Q: What surface of the target does this antibody Fv cover? The target is dihydroorotate dehydrogenase from Bacillales, possibly just one domain of it.

Target: MESLMIVGADKLGSIPDKLEELGFRHIEHLSGRKVRMIHKGIPESIDLVLVLTDFINHNTAKKVTERAKMRSIPICYAKRYWCSIYQSLTHCPKVCHDCSICI

Starting design: VH: QVQLVQSGAEVKKPGASVKVSCRASGYSSTTLVLSWVRQAPGQGLEWMGWIDSYYDETDYSQKLQGRVTMTTDTSTNTVYMELRTLQSDDTAVYYCARGLKYRYDGRDILTMSVWGQGTTVTVSS VL: DVVMTQSPLSLPVTLGQPASISCRSSQSLGDEFALESRNWFQQGPGQSPRRLIYKLSLRASGVPDRFSGSGSGTDFTLKISRVEAEDVGVYYCMQSLDLRPTFGGGTKVEIK

Backbone model:
Amino acid sequence: MESLMIVGADKLGSIPDKLEELGFRHIEHLSGRKVRMIHKGIPESIDLVLVLTDFINHNTAKKVTERAKMRSIPICYAKRYWCSIYQSLTHCPKVCHDCSICI
Amino acid sequence: QVQLVQSGAEVKKPGASVKVSCRASGYSSTTLVLSWVRQAPGQGLEWMGWIDSYYDETDYSQKLQGRVTMTTDTSTNTVYMELRTLQSDDTAVYYCARGLKYRYDGRDILTMSVWGQGTTVTVSS
Amino acid sequence: DVVMTQSPLSLPVTLGQPASISCRSSQSLGDEFALESRNWFQQGPGQSPRRLIYKLSLRASGVPDRFSGSGSGTDFTLKISRVEAEDVGVYYCMQSLDLRPTFGGGTKVEIK
């Protein structure tokens, strides 16, 4: 599990650094301003999709979910803060549990 | 916690090659995104290139294109940087730095969040 | 390539006094994301570089809050609110947009 697409929010602050510590090496972030780019499809290289539910409208979240399911790409949902993201990622079957930042 | 451990110091003659290793530990991922940065005595930092073992991609600085090759051994979480046709001005400390490729709304950046201890390469006749 | 120009090259500072280091990029890439490619590194005597500030203004783990980063357009600044003896070393700015990192020339901070 190396490549993550994050959908929603304008800024992630330190979240990408914490995701790097979990083992992600590639992060593609579609901000709240560019969420419409998901209509072009999820890039072939993405292993996991994370939707930030507090920064995305319902119709866009539904579209992202449909596109991930079409490609059998795992999808997780979280609020934009680390503990929510970590909890969501640890319930996805292909996520590393080696994270000491938020316990 | 991630640590980067580099191979030991090297003394080389002009015209030779050097191969420096950088091993990542403290994490189970076999994927590496690493930059190499060198620093000549009393000088600043010079980016040499990066390697990405997930996409099997490299990119080298224009100055070093043709003389540098970066490779990986994913079974050992190790990256190698080989610099060929050494001259005296290649005398430097060579650092590896691990990072992440972050694409934000179609624009890419590379981070350098963790640095190795450095490998001194001395080129003298 | 983007050229990063630092000033000053040498910065002698009295302990407890503020310090400020400037960096200018040769081109503006036009948006707020270009500022997120801005980093500062600190290199103590005989040590490897370590990341100090990333995404223009975020402190790396373990970096004291006396360090701050800011900037706009082509200009960005590292400030140390009160210099301590452990802050001696060379500071480098860097940008990494489009996966082509470039470093500034460095600023040597030393105690008077």
């Amino acid at each position: 599990m190396e490549s993550l697409m994050i959908v929603g929010a304008d800024k992630l602050g330190s979240i990408p650094d914490k995701l790097e510590e979990l083992g992600f090496r590639h992060i593609e972030h579609l901000s709240g301003r560019k969420v419409r780019m998901i209509h072009k499809g999820i890039p072939e290289s993405i292993d996991l999709v994370l939707v930030l539910t507090d920064f995305i409208n319902h119709n866009t979240a539904k579209k992202v979910t449909e596109r991930a399911k079409m490609r059998s790409i795992p999808i997780c949902y979280a609020k934009r803060y680390w503990c929510s993201i970590y909890q969501s990622l640890t319930h996805c079957p292909k996520v590393c549990h080696d994270c000491s930042i938020c316990i | 916690q991630v640590q980067l451990v580099q191979s030991g110091a090297e003394v080389k003659k002009p015209g030779a090659s050097v191969k420096v290793s950088c091993r990542a530990s403290g994490y189970s991922s076999t994927t590496l995104v690493l930059s190499w940065v060198r620093q000549a005595p009393g000088q600043g930092l010079e980016w040499m290139g990066w390697i990405d073992s997930y996409y099997d991609e490299t990119d080298y600085s224009q100055k070093l294109q043709g003389r540098v090759t970066m490779t990986t051994d994913t079974s050992t979480n190790t990256v190698y940087m080989e610099l060929r046709t050494l001259q005296s001005d290649d005398t430097a400390v060579y650092y590896c730095a691990r990072g992440l490729k972050y694409r934000y709304d179609g624009r890419d950046i590379l981070t350098m969040s963790v640095w190795g201890q450095g490998t001194t390469v001395t080129v003298s006749s | 390539d983007v050229v990063m120009t630092q000033s000053p090259l040498s910065l002698p500072v009295t302990l407890g006094q503020p310090a400020s280091i400037s960096c200018r990029s040769s081109q503006s890439l036009g948006d707020e994301f270009a500022l997120e490619s801005r980093n500062w590194f600190q290199q103590g005597p005989g040590q490897s570089p370590r990341r100090l500030i990333y995404k223009l203004s975020l402190r790396a783990s373990g970096v004291p809050d006396r360090f701050s980063g800011s900037g706009s357009g082509t200009d960005f600044t590292l400030k140390i609110s009160r210099v301590e003896a452990e802050d001696v070393g060379v500071y480098y700015c860097m940008q990494s947009l489009d996966l082509r990192p470039t470093f500034g020339g460095g600023t040597k901070v030393e105690i008077k």

A: It covers a strand running from H26 to L30, the flanking loops, a helix bearing P16, D17 and E20, and a patch around E2, S45 and D47. The structures and outcomes here all come from computation, with no measurement behind them. Binder residues carry HC or LC for heavy or light chain, target residues have no prefix, and numbering is sequential along each chain.

Q: HC S29, in CDR-H1, hydrogen bonds to E2. With HC S29G, is binding tightened or loosened?

A: Seemingly neither, by the prediction, so the starting design remains the baseline. Glycine only grazes E2. Nearby contacts with L22 and R25 lapse, while HC Y54 picks up S3 and S45. The serine's hydrogen bond appears dispensable.

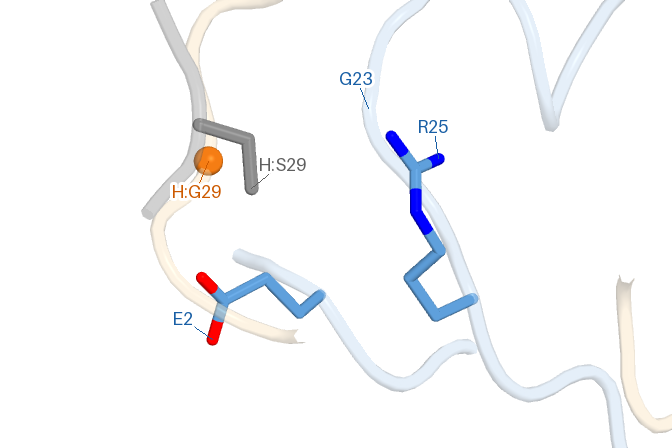
HC S29G near E2, G23 and R25, with the old side chain gray, the new one orange and target residues blue. Each close-up shows one of several predicted models, with close polar atoms joined by dashes; some don't hold up in repeat predictions, and the text doesn't count them.

Q: HC D52, in CDR-H2, lies against H26 and hydrogen bonds to it, and framework residue LC Y54 does likewise with D17. What is the expected effect of HC D52H with LC Y54L?

A: They are expected to diminish binding greatly. No reliable pose emerges, so there are no new contacts to read, and the blame cannot be divided between the changes.

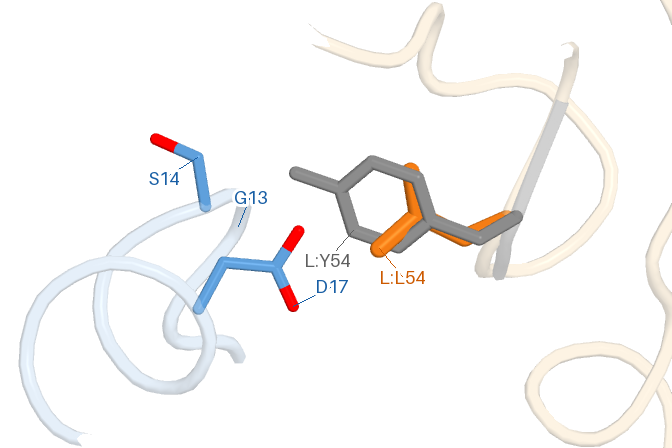
LC Y54L, overlaid on the baseline pose, near G13, S14 and D17.

Q: Briefly: LC Y54R alone, replacing that tyrosine against D17, and binding?

A: It is predicted to impair it. Arginine forms a salt bridge with D17, but framework residue LC R51 already provides one. A second positive charge may add too little to make up for the lost ring.

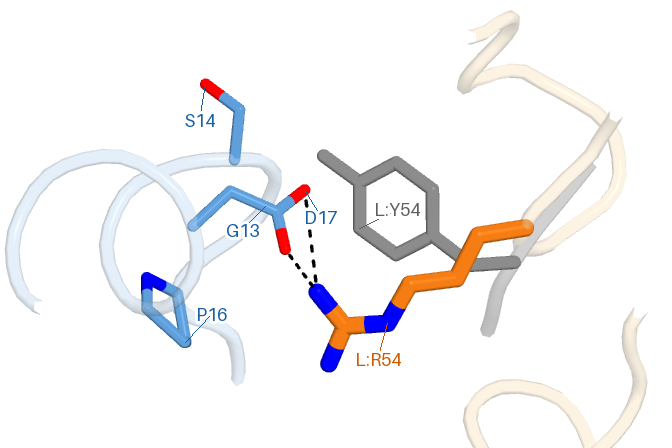
LC Y54R beside G13, S14, P16 and D17.

Q: In CDR-H3, HC Y102 rests on P16, I27 and H29, hydrogen bonding to H29. HC Y104 touches D10, H29 and S31, bonding to the D10 backbone. Would HC Y102K with HC Y104L make a stronger or weaker binder?

A: Much weaker, as modelled, with no dependable placement on the target. Removing both rings probably strips away the packing around H29, though this mutant does not show which matters more.

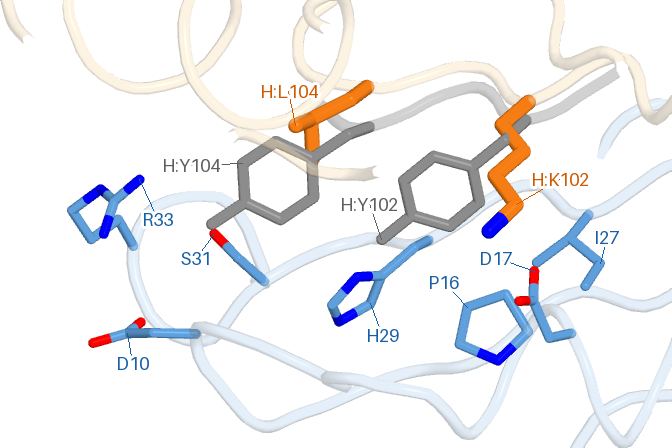
HC Y102K and HC Y104L, overlaid on the baseline pose, near D10, P16, I27, H29 and S31.

Q: Might HC D52T, which replaces only the aspartate bonded to H26, be expected to bind more poorly?

A: Yes, far poorer binding is expected. The binding geometry becomes uncertain from this change alone. Threonine can hydrogen bond, but it lacks the carboxylate that probably suits the histidine.

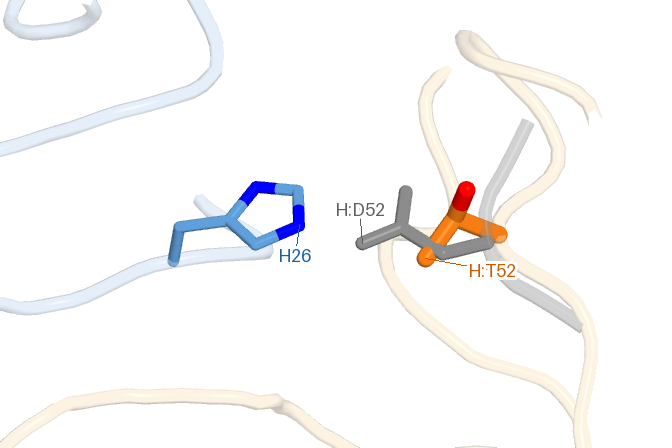
HC D52T, overlaid on the baseline pose, beside H26.

Q: HC T111, in CDR-H3, only brushes E20. Does HC T111G tighten or loosen binding?

A: It tightens it, by the look of the prediction, and this mutant becomes the baseline. Glycine makes no lasting target contact. HC Y27 shifts from L22 to R25, HC V33 leaves R25, and HC Y102 gains L12. The benefit seems indirect, perhaps because glycine lets the loop settle differently.

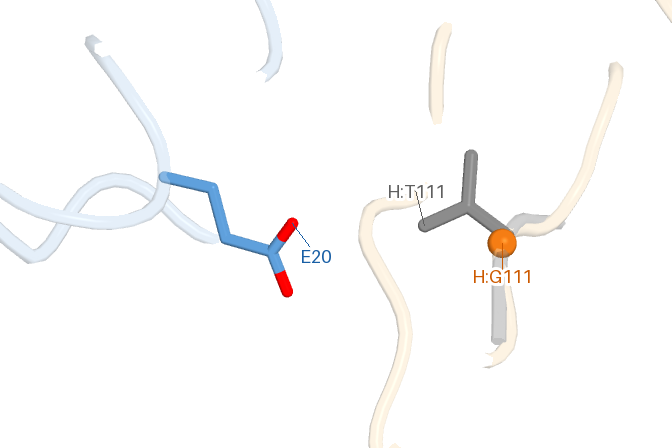
HC T111G near E20.

Q: HC S113, in the same loop, hydrogen bonds to E20. What effect is expected from HC S113N?

A: It is expected to diminish binding sharply. Asparagine still bonds to E20, so the contacts do not explain the loss. The larger side chain may simply fit badly.

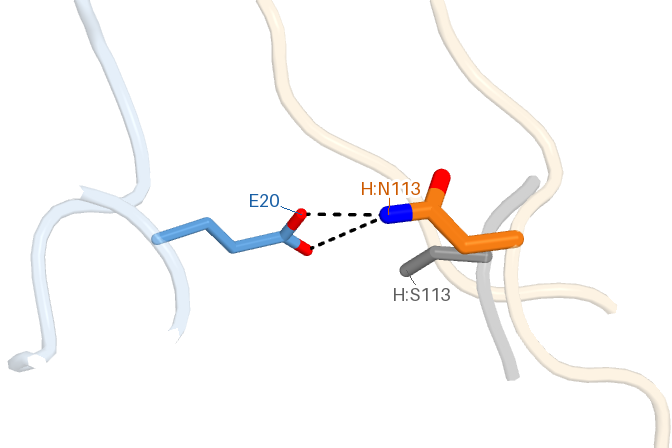
HC S113N beside E20.

Q: HC K101, in CDR-H3, pairs its backbone with R25 and I27 and, like HC D52, touches H26. In brief, what does HC D52Q with HC K101D do to binding?

A: It severely impairs predicted binding, leaving no trustworthy pose. Losing HC D52 could be enough, judging by the threonine mutant, so the effect of HC K101D itself is unknown.

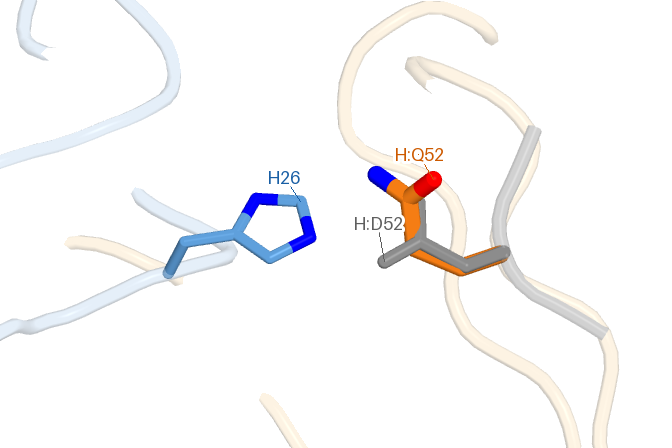
HC D52Q, overlaid on the baseline pose, beside H26.

Q: If HC S113L replaces the serine bonded to E20, is the result stronger or weaker?

A: Far weaker, in the prediction. Leucine presses against E20 but cannot hydrogen bond to it. Since asparagine keeps the bond and also fares badly, small size probably matters here.

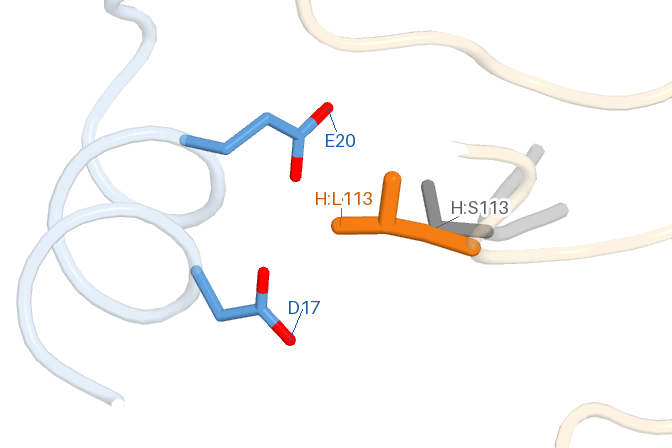
HC S113L near D17 and E20.

Q: Back at HC S29 and its bond to E2, might HC S29I bind more poorly?

A: Yes, poorer binding is expected. Isoleucine loses that bond and scarcely reaches R25. HC Y27 and HC T31 both lose their packing against R25, although HC Y104 gains a bond to R33. Glycine is tolerated here, so the likelier problem is branched bulk disturbing the loop.

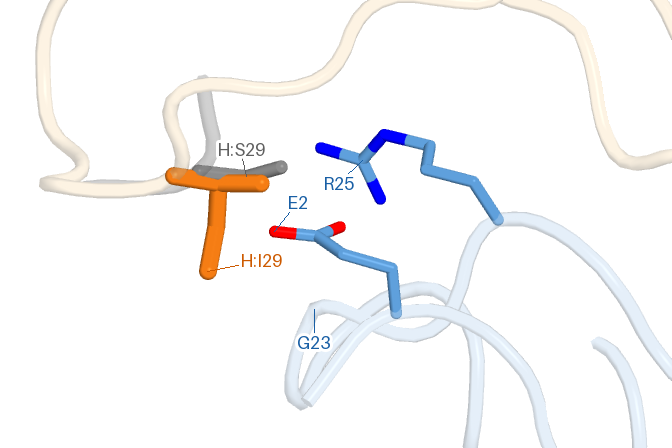
HC S29I near E2, G23 and R25.

Q: HC L100, in CDR-H3, nestles among P16, E20, R25 and I27. With HC L100S, is binding tightened or loosened?

A: Greatly loosened, as computed. Serine touches E20 and hydrogen bonds to it but gives up the other partners, and the salt bridge from HC R98 to E20 disappears. A polar bond seems a poor substitute for filling the space between helix and strand.

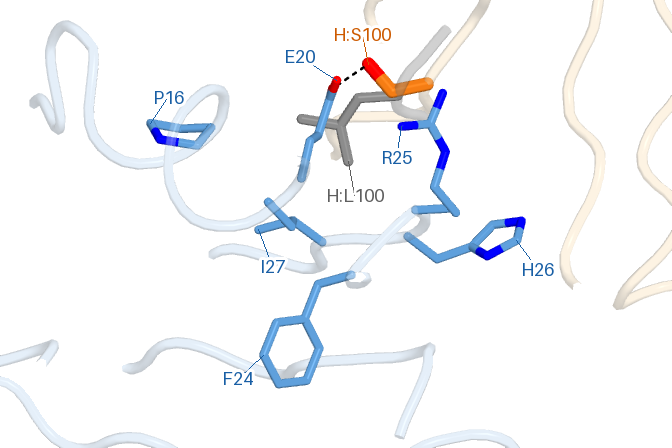
HC L100S among P16, E20, R25 and I27.

Q: And what is the expected effect of HC L100Y, replacing the leucine in that same space?

A: It is expected to diminish binding, though less than serine does. Tyrosine keeps P16, E20 and R25 and bonds to D17, but it loses I27, and HC S113 lets go of E20. Leucine's shape apparently fits better than either a small side chain or a long ring.

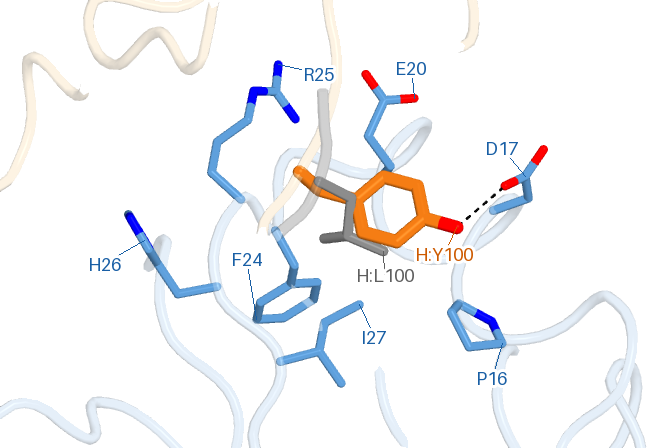
HC L100Y among P16, D17, E20, R25 and I27.

Q: HC D105, in CDR-H3, pairs its backbone with H29, hydrogen bonds to S31, and touches S31 and K34. Briefly: HC D105E and binding?

A: It improves predicted binding and joins HC T111G in the baseline. Glutamate keeps those hydrogen bonds, reaches L30 and forms a salt bridge with K34, while HC Y104 loses its bond to the D10 backbone. The extra methylene probably brings the charge within range of the lysine.

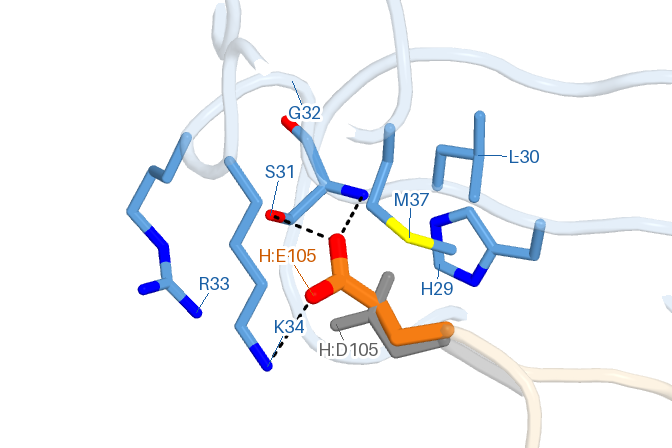
HC D105E beside H29, L30, S31 and K34.

Q: With HC D52S in place of the aspartate that holds H26, would you call the binder stronger or weaker?

A: Much weaker, by prediction, and no convincing complex forms. Serine is unbranched yet fares like threonine, which points to the missing carboxylate as the likely cause.

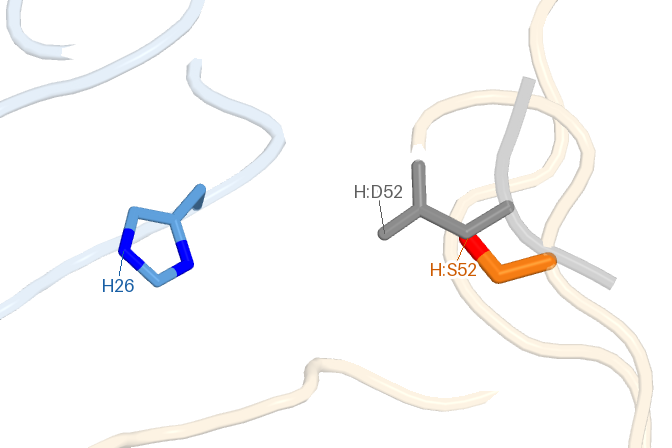
HC D52S, overlaid on the baseline pose, beside H26.

Q: HC Y54, in CDR-H2, touches E2, S3 and H26 and hydrogen bonds to D47 and the S45 backbone. LC E32, in CDR-L1, has a salt bridge with K11 in this baseline. Might HC Y54K with LC E32D bind more poorly?

A: No, it is predicted to bind better, and both changes enter the baseline. Lysine keeps the H26 and S45 contacts and forms a salt bridge with D47, while the shorter LC D32 hardly reaches K11. HC T30 and HC T31 gain hydrogen bonds to E2, and HC Y27 gains one to R25. A positive charge plausibly suits this acidic patch, but neither change appears alone, so neither can take the credit.

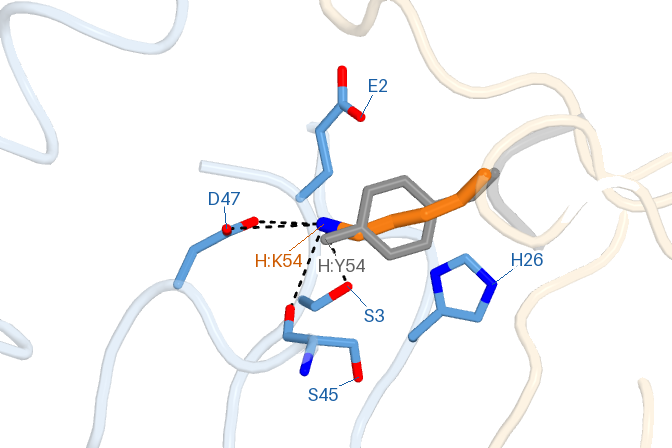
HC Y54K near E2, S3, H26, S45 and D47.

Q: Which design is best overall?

A: The one carrying HC Y54K, HC D105E, HC T111G and LC E32D. It is predicted to bind far better than the start, with a confidently modelled interface.

Final design: VH: QVQLVQSGAEVKKPGASVKVSCRASGYSSTTLVLSWVRQAPGQGLEWMGWIDSKYDETDYSQKLQGRVTMTTDTSTNTVYMELRTLQSDDTAVYYCARGLKYRYEGRDILGMSVWGQGTTVTVSS VL: DVVMTQSPLSLPVTLGQPASISCRSSQSLGDDFALESRNWFQQGPGQSPRRLIYKLSLRASGVPDRFSGSGSGTDFTLKISRVEAEDVGVYYCMQSLDLRPTFGGGTKVEIK

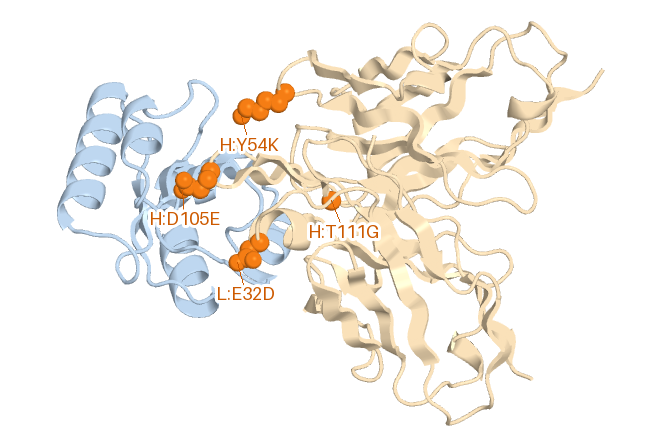
The whole final complex, with the target pale blue, the binder pale orange and side chains that differ from the start as orange spheres.

Q: What does this target want from a binder?

A: The predictions favor a CDR-H3 whose backbone pairs with R25, I27 and H29 through HC K101, HC R103 and HC E105. Around that pairing, they favor leucine at HC 100 between helix and strand, and keeping the tyrosines at HC 102 and HC 104, which are judged only together. Glutamate at HC 105 has the reach for K34, and glycine at HC 111 seems to help indirectly.

Elsewhere, they favor aspartate at HC 52 against H26, a small serine at HC 113 beside E20, and tyrosine over arginine at LC 54 against D17. Lysine at HC 54, facing D47, is supported only in company with LC D32.

They argue against replacing HC D52, adding bulk at HC 29 or HC 113, and putting a small polar or large aromatic residue at HC 100. A new hydrogen bond or salt bridge does not guarantee better predicted binding here, and it seems to help most when the surrounding fit survives.